Student: What is the target?

Tutor: An N-acetyltransferase from Verrucomicrobiota, or possibly one domain of it. The site combines helices, strands and loops, with hydrophobic patches bordered by charged side chains.

Student: The target sequence is: MNIIFSSRVPRESREALEELLFFNPRQHRVRDGILHSLEQFGHPRLVETPAGLSVRVGSHEAQTLFAYDRDRRSGEPVGVVVFLRTSPSEMAVLHVAVHPDYALQGKRAGVGLGVALVEKVKEIASRIVGVEKIVFFYRQHVVIRI

The starting design, an 89-residue minibinder, is: MKKNDENLEKQLKFIVSFFSDYLKKTGFDPKEIEEFIKFFVKVITKYFKTNDEEKAYDKFKAYLKKYSDKLDETDLDYLEAVFFILLAQ

Co-folded model of the target and the binder:
Amino acid sequence: MNIIFSSRVPRESREALEELLFFNPRQHRVRDGILHSLEQFGHPRLVETPAGLSVRVGSHEAQTLFAYDRDRRSGEPVGVVVFLRTSPSEMAVLHVAVHPDYALQGKRAGVGLGVALVEKVKEIASRIVGVEKIVFFYRQHVVIRI
Amino acid sequence: MKKNDENLEKQLKFIVSFFSDYLKKTGFDPKEIEEFIKFFVKVITKYFKTNDEEKAYDKFKAYLKKYSDKLDETDLDYLEAVFFILLAQ
């Protein structure tokens, strides 16, 4: 209800976004996926655009969706999903990261932020003709069928 | 120990509700939902102690496969994906 999603993050939020993406305490849990992404797509980085900050993964323009909690006065993103259409029928989720308060053991775990981020990717994928499934880099057998 | 299970259930109220609402739409009755909730809390509690996400995932998948008369392959894939997302947080 109080979570909003945007493809845009203001430049002032670079440090918070870097913490969310690259220095998250739960990074060990997704380390293998990060290493796989580096091998397949190249180095992730934050780039400045006229609309704010964006995430690129090597030479590929990956899509990003950021989550904000209206209940937090900081106005900084609390979650991010990075995804890429890897074939006409397939969308891949490369990375999902949430602020520690929203993680499974966090004080706001009841928000279900990681699920909400992926549900937004599912919504986006369902509007694209030809996309049949969403896959996850960290686990080959995990799919969401459209 | 049982008090910790109750606190965990309250903290995970959204996720438990999410799974329960989905299962209700596939035809689970109230008793089956109650049994699922107890199972889910036990799996997550053990995962917090062991940090063995593969075992938690395998238990979750095996539990849901018992209801193949109510859950088709698309349902099973989706519920497994949601559980995976939860553990990857």
């Amino acid at each position: 209800m109080n979570i909003i999603f945007s493809s845009r993050v203001p430049r002032e939020s670079r440090e918070a976004l870097e913490e969310l993406l690259f220095f998250n305490p739960r990074q060990h849990r997704v380390r293998d996926g990060i290493l796989h992404s580096l091998e397949q797509f190249g180095h992730p980085r934050l780039v400045e655009t006229p609309a704010g900050l964006s995430v690129r993964v090597g030479s590929h323009e990956a899509q990003t969706l950021f989550a904000y909690d209206r209940d937090r006065r900081s106005g900084e993103p609390v979650g991010v999903v990075v995804f890429l259409r890897t074939s006409p029928s397939e969308m891949a989720v490369l990375h999902v990261a949430v602020h520690p308060d929203y993680a499974l053991q966090g004080k706001r775990a009841g928000v279900g932020l990681g699920v909400a981020l992926v549900e937004k990717v599912k919504e986006i994928a369902s509007r694209i003709v030809g996309v049949e499934k969403i896959v996850f880099f960290y686990r080959q057998h995990v799919v969401i069928r459209i | 120990m049982k008090k910790n299970d109750e606190n965990l259930e309250k903290q995970l109220k959204f996720i438990v509700s999410f799974f329960s609402d989905y299962l209700k739409k596939t035809g689970f009755d109230p008793k089956e939902i109650e049994e699922f909730i107890k199972f889910f809390v036990k799996v997550i509690t053990k995962y917090f102690k062991t940090n063995d996400e593969e075992k938690a995932y395998d238990k979750f998948k095996a539990y849901l496969k018992k209801y193949s008369d109510k859950l088709d392959e698309t349902d099973l894939d989706y519920l497994e994906a949601v559980f995976f997302i939860l553990l990857a947080q």

How do they meet?

Tutor: The binder's fourth helix lies across the target's Val115, Val118, Phe136 and Ile144, while its first and second helices reach the region around target Leu104. All structures here are computed, and so is every verdict on binding; none is measured. Each step is compared with the baseline, the best design so far.

Student: What happens with Tyr47Phe, Tyr57Phe and Leu87His in the binder?

Tutor: Tyr47 hydrogen-bonds to target Arg29 and touches Leu104, Tyr57 rests against Arg139, and Leu87's backbone bonds to Arg29. The trio is predicted to be harmless but no improvement, so the baseline stays. Phe47 still touches Arg29, Phe57 adds Val142, and His87 only grazes Arg29. The lost hydrogen bonds seem dispensable or compensated.

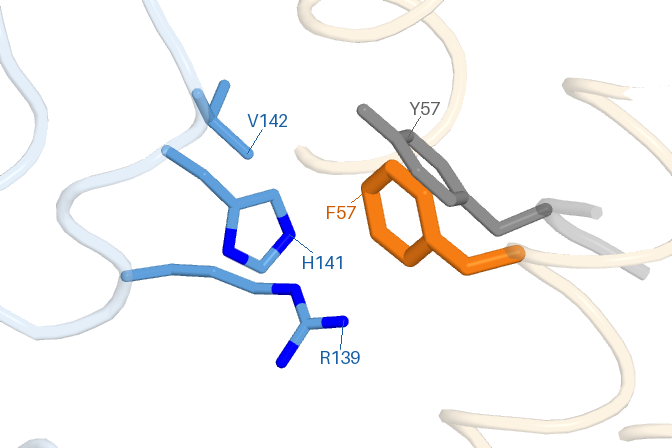
Tyr57Phe near target Arg139, His141 and Val142, with the old side chain gray, the new one orange and target residues blue. Here and below, any dashes link polar atoms that lie close in one sampled model; the description keeps to bonds found in a majority of the models.

Student: And Asn4Glu?

Tutor: Asn4, in the first helix, has no lasting contact with the target. Predicted affinity is essentially unchanged, and the mutation is left out. Glu4 finds no partner either, probably being too far away.

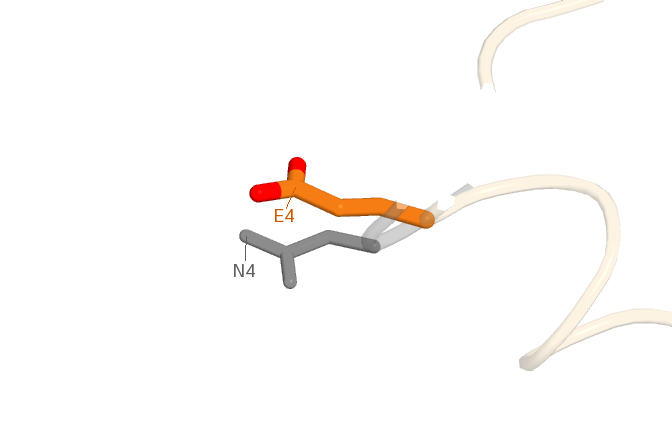
Asn4Glu, with no target residue near enough to draw.

Student: What about Leu12Gln, Phe48Leu and Glu53Leu?

Tutor: Leu12 and Phe48 both touch target Leu104, Phe48 also meets Gln105, and Glu53 forms a salt bridge with Arg29. The set comes out level in the prediction and is not kept. Leu48 retains both partners, while Gln12 and Leu53 only brush the target. That salt bridge appears to be optional.

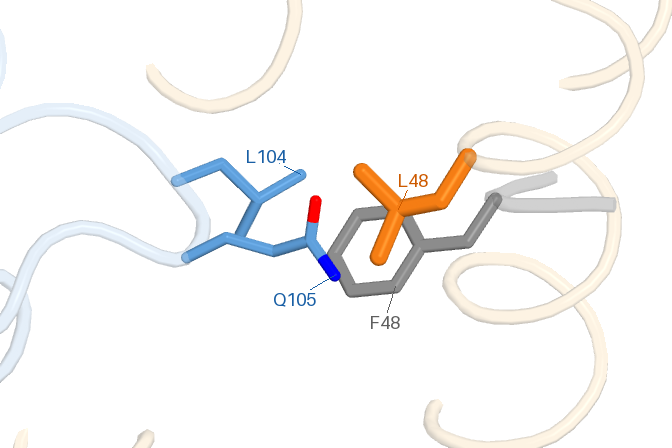
Phe48Leu beside target Leu104 and Gln105.

Student: Suppose the binder takes Leu86Ile, Leu87Asp and Ala88Gln.

Tutor: These end the fourth helix. Leu86 touches target Leu104, and the backbones of Leu87 and Ala88 bond to Arg29 and Arg26, respectively. The combination is predicted to weaken binding and is dropped. Asp87 keeps its bond, but Ile86 leaves Leu104 and Gln88 loses Arg26. Either loss could contribute, though no mutation is isolated.

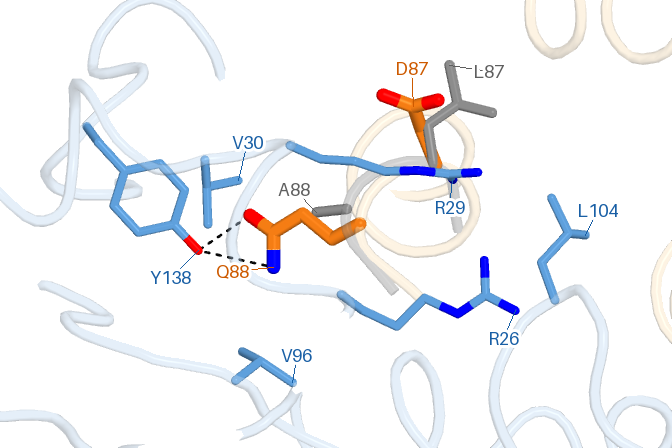
Ala88Gln and Leu87Asp among target Arg26, Arg29, Val30, Val96, Leu104 and Tyr138.

Student: How does Tyr78Leu fare?

Tutor: Tyr78, in the fourth helix, hydrogen-bonds to target Glu119 and lies against Lys122 and Ile144. Predicted affinity decreases, so tyrosine stays. Leu78 holds only Ile144. Shorter and without a hydroxyl, it presumably cannot serve both the hydrophobic surface and its charged edge.

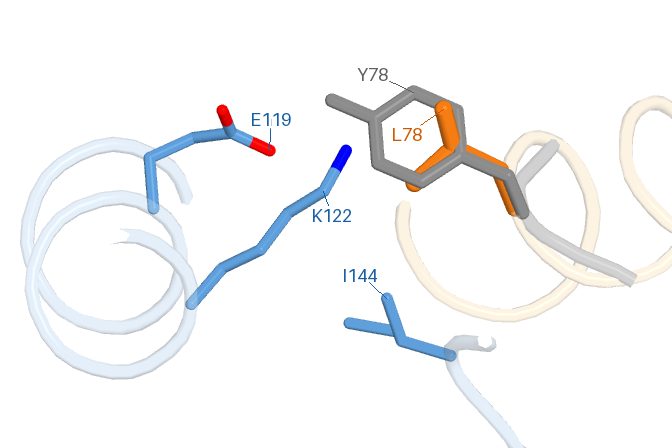
Tyr78Leu with target Glu119, Lys122 and Ile144.

Student: And Phe18Leu?

Tutor: Phe18, in the first helix, rests on target Val115. This mutation is predicted to strengthen binding, and it enters the baseline. Leu18 touches Glu119 instead, while the binder's Phe14 and Ile15 now reach Val115. The smaller side chain may let its neighbours settle onto that hydrophobic surface.

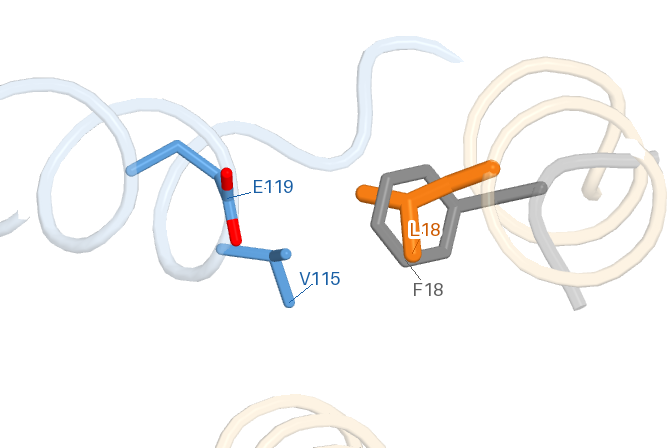
Phe18Leu near target Val115 and Glu119.

Student: What does Tyr47Arg do?

Tutor: In the new baseline, Tyr47 of the second helix leans on target Leu104. Arginine is expected to hurt and is discarded. It makes no persistent contact. A flexible, charged side chain is probably poor cover for leucine, and the nearby target Arg29 may repel it.

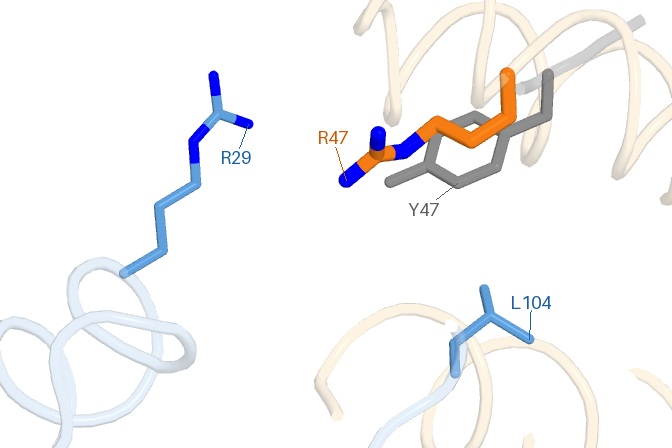
Tyr47Arg near target Arg29 and Leu104.

Student: What about Ile85Leu?

Tutor: Ile85, in the fourth helix, sits among target Gly114, Val115, Val118 and Phe136. The swap is predicted to make little difference, so isoleucine remains. Leu85 loses Gly114 but keeps the others, suggesting that this hydrophobic pocket accepts some variation in shape.

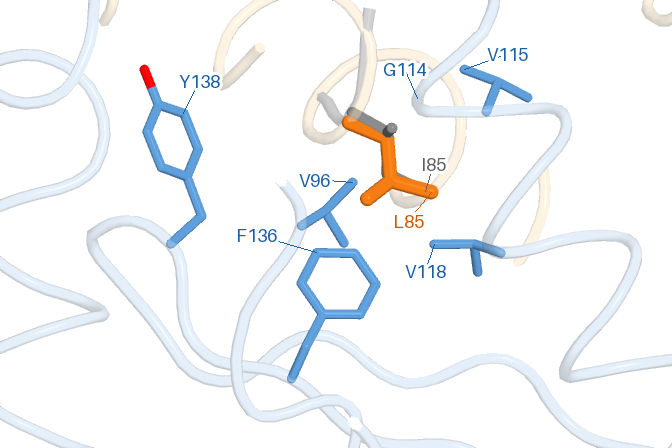
Ile85Leu among target Val96, Gly114, Val115, Val118, Phe136 and Tyr138.

Student: And Tyr78Asn?

Tutor: Tyr78 still touches and hydrogen-bonds to target Glu119. Asparagine comes out far behind in the prediction and is rejected. It bonds to the backbone of Arg145 instead, and binder Phe14 loses Val115. The new bond apparently cannot replace tyrosine's reach and broad ring.

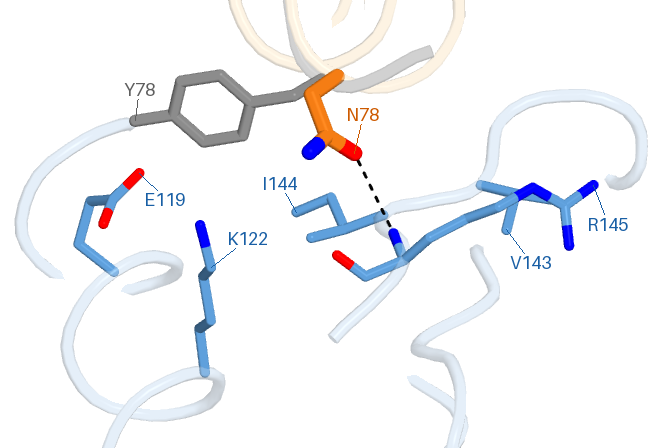
Tyr78Asn with target Glu119, Lys122, Val143, Ile144 and Arg145.

Student: What happens with Phe84Trp?

Tutor: Phe84, in the fourth helix, lies against target Tyr138, Arg139 and Val142. Tryptophan is predicted to be harmless, without a gain that would change the baseline. It touches the same residues, so this loop seems to have room for a larger ring but nothing more to offer it.

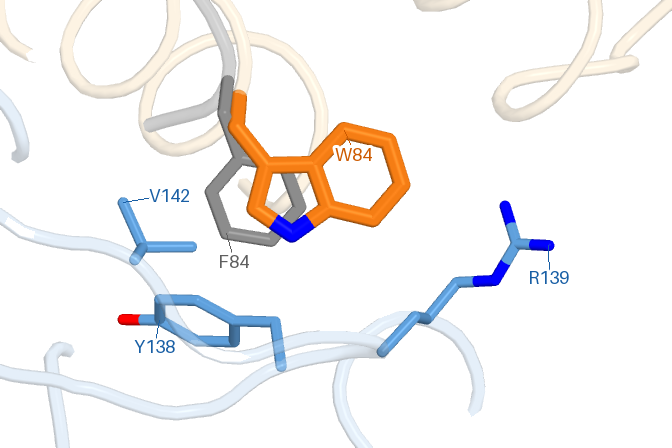
Phe84Trp against target Tyr138, Arg139 and Val142.

Student: And Phe48Tyr?

Tutor: Phe48, in the second helix, covers target Leu104 and Gln105. Predicted affinity holds about steady, and phenylalanine stays. Tyr48 makes the same contacts, and its hydroxyl finds no partner on the target. Hydrophobic cover is probably what this position supplies.

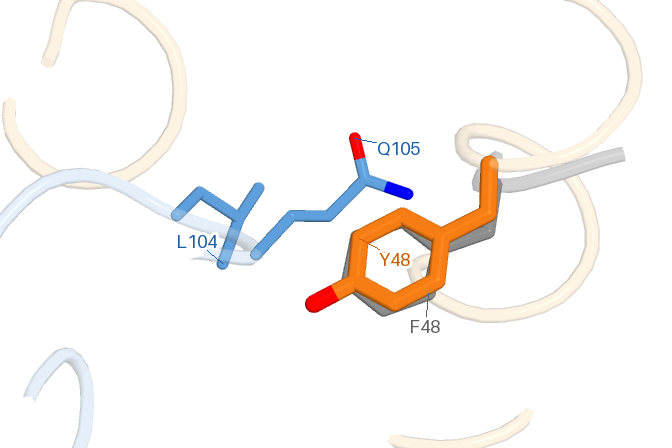
Phe48Tyr beside target Leu104 and Gln105.

Student: How about Tyr78Met?

Tutor: This again replaces the binder's hydrogen-bond partner for target Glu119. It is predicted to be very harmful and is not carried forward. Met78 touches only Ile144, and the first helix loses contacts with Gly110 and Val115. A long hydrophobic side chain seems no substitute for the ring and hydroxyl.

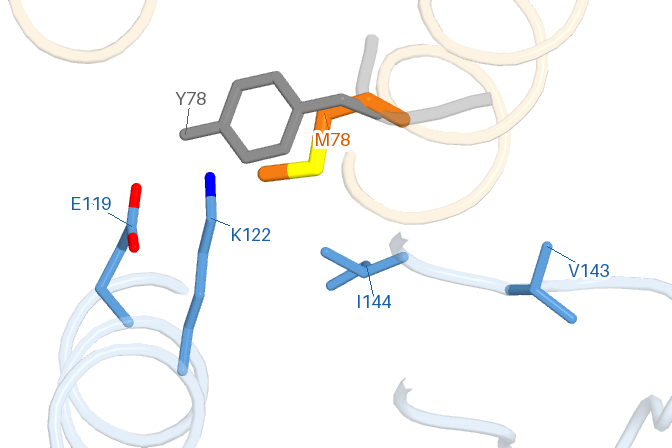
Tyr78Met with target Glu119, Lys122, Val143 and Ile144.

Student: What if Phe14Asn, Tyr78Phe and Leu86Val come together?

Tutor: Phe14 spreads over target Val111, Gly112, Val115 and Ala116, Tyr78 bonds to Glu119, and Leu86 touches Leu104. The set is predicted to weaken binding, so the baseline stands. Asn14 meets only Gly110, Phe78 touches Glu119, Lys122 and Ile144 without the hydrogen bond, and Val86 keeps Leu104. Both the lost hydrophobic cover and the lost bond are plausible causes.

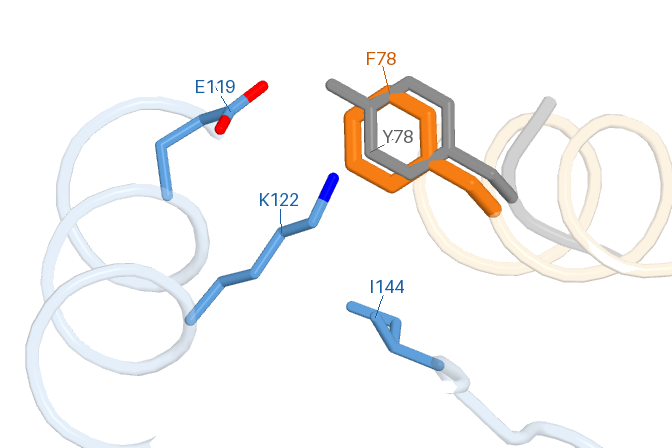
Tyr78Phe, part of a triple mutation, with target Glu119, Lys122 and Ile144.

Student: And Tyr57Leu, Phe84Leu and Ile85Phe?

Tutor: Tyr57 now only skims target Arg139 and Val142, Phe84 lies against that same loop, and Ile85 fills the pocket by Val115. Predicted affinity decreases sharply, and none is kept. Leu57 grazes Gln140, Leu84 loses Arg139 and Val142, and Phe85 trades Gly114 and Val115 for Val96. Binder Asp77 also loses its salt bridge to Arg145. A bulky ring may displace the helix, but the mutations cannot be separated.

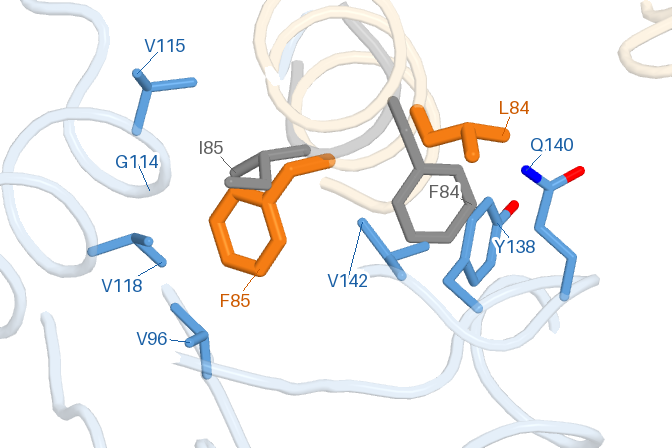
Ile85Phe and Phe84Leu among target Val96, Gly114, Val115, Val118, Tyr138, Gln140 and Val142.

Student: What does Tyr78Phe do alone?

Tutor: It removes just the hydroxyl that bonds to target Glu119. That is expected to hurt a great deal, so Tyr78 remains. Phe78 makes only glancing contact with Glu119 and Lys122. This is the clearest sign that the hydrogen bond matters, perhaps by holding the ring in place. The contacts don't clearly explain why the earlier triple containing it suffers less.

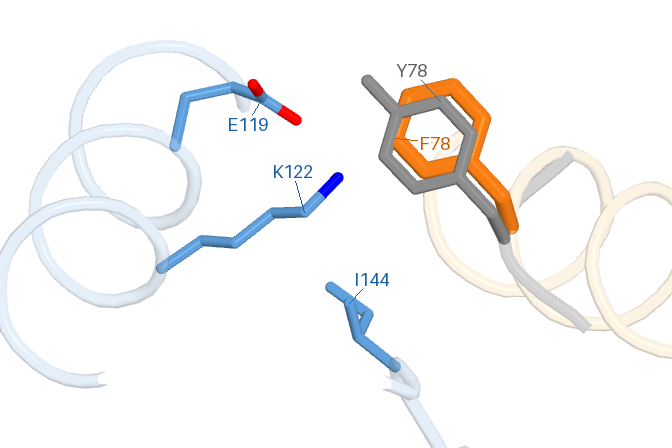
Tyr78Phe alone, with target Glu119, Lys122 and Ile144.

Student: And Gln11Glu?

Tutor: Gln11, in the first helix, shares a backbone-to-backbone hydrogen bond with target Gly110. Glutamate comes out behind in the prediction and is set aside. The bond disappears, leaving faint contacts with Ala109, Gly110 and Val111. The side chain's effect must be indirect; perhaps a negative charge is unfavorable so near the target's backbone.

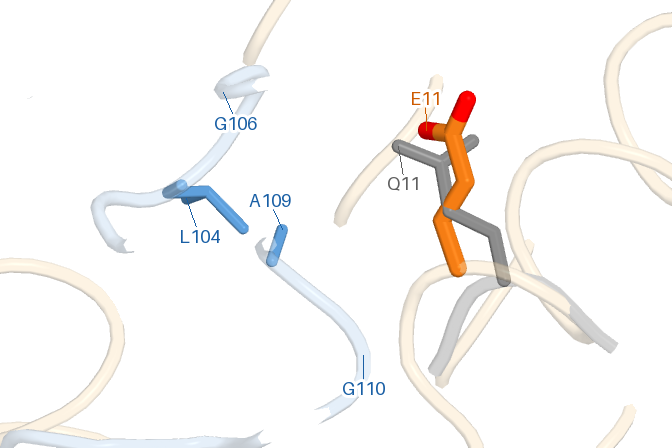
Gln11Glu near target Leu104, Gly106, Ala109 and Gly110.

Student: What about Glu54Asp, Ala81Leu and Ala88Gly?

Tutor: Glu54 forms a salt bridge with target Arg139, Ala81 touches Ile144, and Ala88 brushes Arg29, Val30 and Tyr138. Together they are predicted to weaken binding greatly and are dropped. Asp54 and Gly88 lose contact. Leu81 adds Phe136 and Val142, but binder Phe84, Ile85 and Asp77 each lose a partner. Leucine may wedge the helix away, though the shortened acid or the helix-loosening glycine could also be responsible.

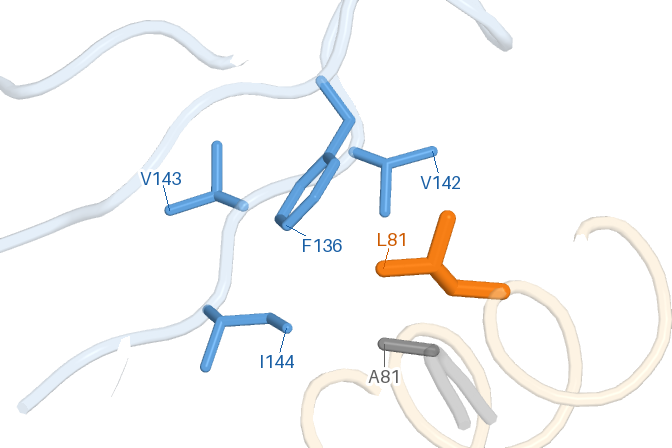
Ala81Leu with target Phe136, Val142, Val143 and Ile144.

Student: And Tyr47Phe, Glu53Asn and Ile85Val?

Tutor: Tyr47 leans on target Leu104, Glu53 now only grazes Arg29, and Ile85 occupies the pocket of Gly114, Val115, Val118 and Phe136. This set is expected to help and becomes the baseline. Each new residue keeps its predecessor's contacts, so those don't explain the gain. Valine may fit more comfortably, but no single mutation can be credited.

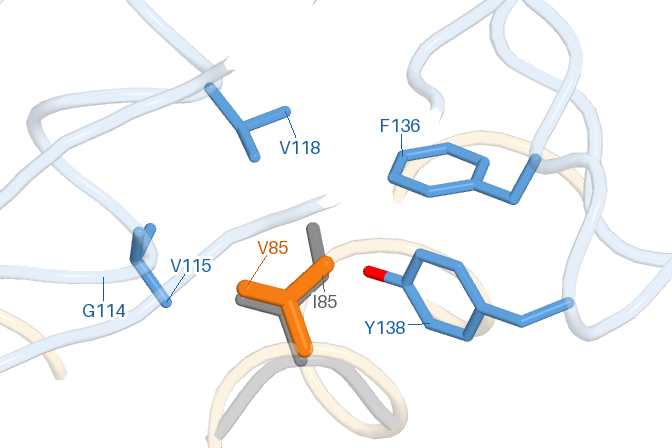
Ile85Val among target Gly114, Val115, Val118, Phe136 and Tyr138.

Student: Which design is best overall?

Tutor: That one, carrying Phe18Leu, Tyr47Phe, Glu53Asn and Ile85Val. It comes out far ahead of the start in the prediction, with a confidently modelled interface. Its sequence is: MKKNDENLEKQLKFIVSLFSDYLKKTGFDPKEIEEFIKFFVKVITKFFKTNDNEKAYDKFKAYLKKYSDKLDETDLDYLEAVFFVLLAQ

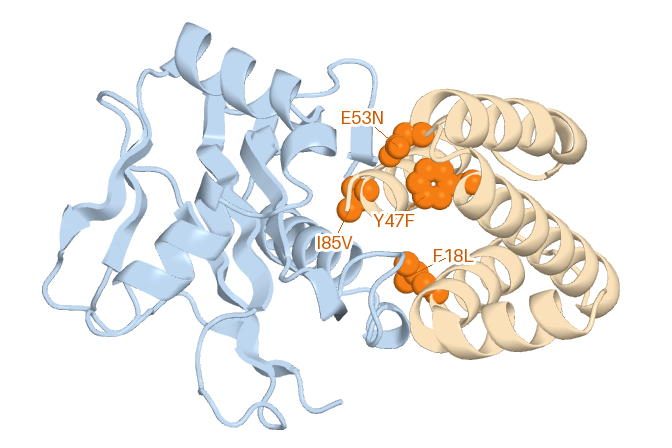
The whole final complex, with the target pale blue, the binder pale orange and side chains that differ from the start as orange spheres.

Student: So what does this target want from a binder?

Tutor: Along the fourth helix, the predictions favor tyrosine at 78, bonding to target Glu119 with its ring against Lys122 and Ile144. They favor an aliphatic side chain at 85, in the pocket by Val118 and Phe136, and accept either phenylalanine or tryptophan at 84.

In the first helix, they favor leucine over phenylalanine at 18, with Phe14 and Ile15 covering target Val115 and Gln11 holding its backbone bond to Gly110. Around target Leu104, hydrophobic residues fit at binder positions 47, 48 and 86. At the edges, binder Glu54 pairs with Arg139, and Glu73 and Asp77 with Arg145, although none is tested alone.

The predictions argue against replacing Tyr78, even with phenylalanine, and against arginine at 47 or glutamate at 11. Extra bulk at 81 or 85 and asparagine at 14 also look risky, but that evidence comes only from combined mutations.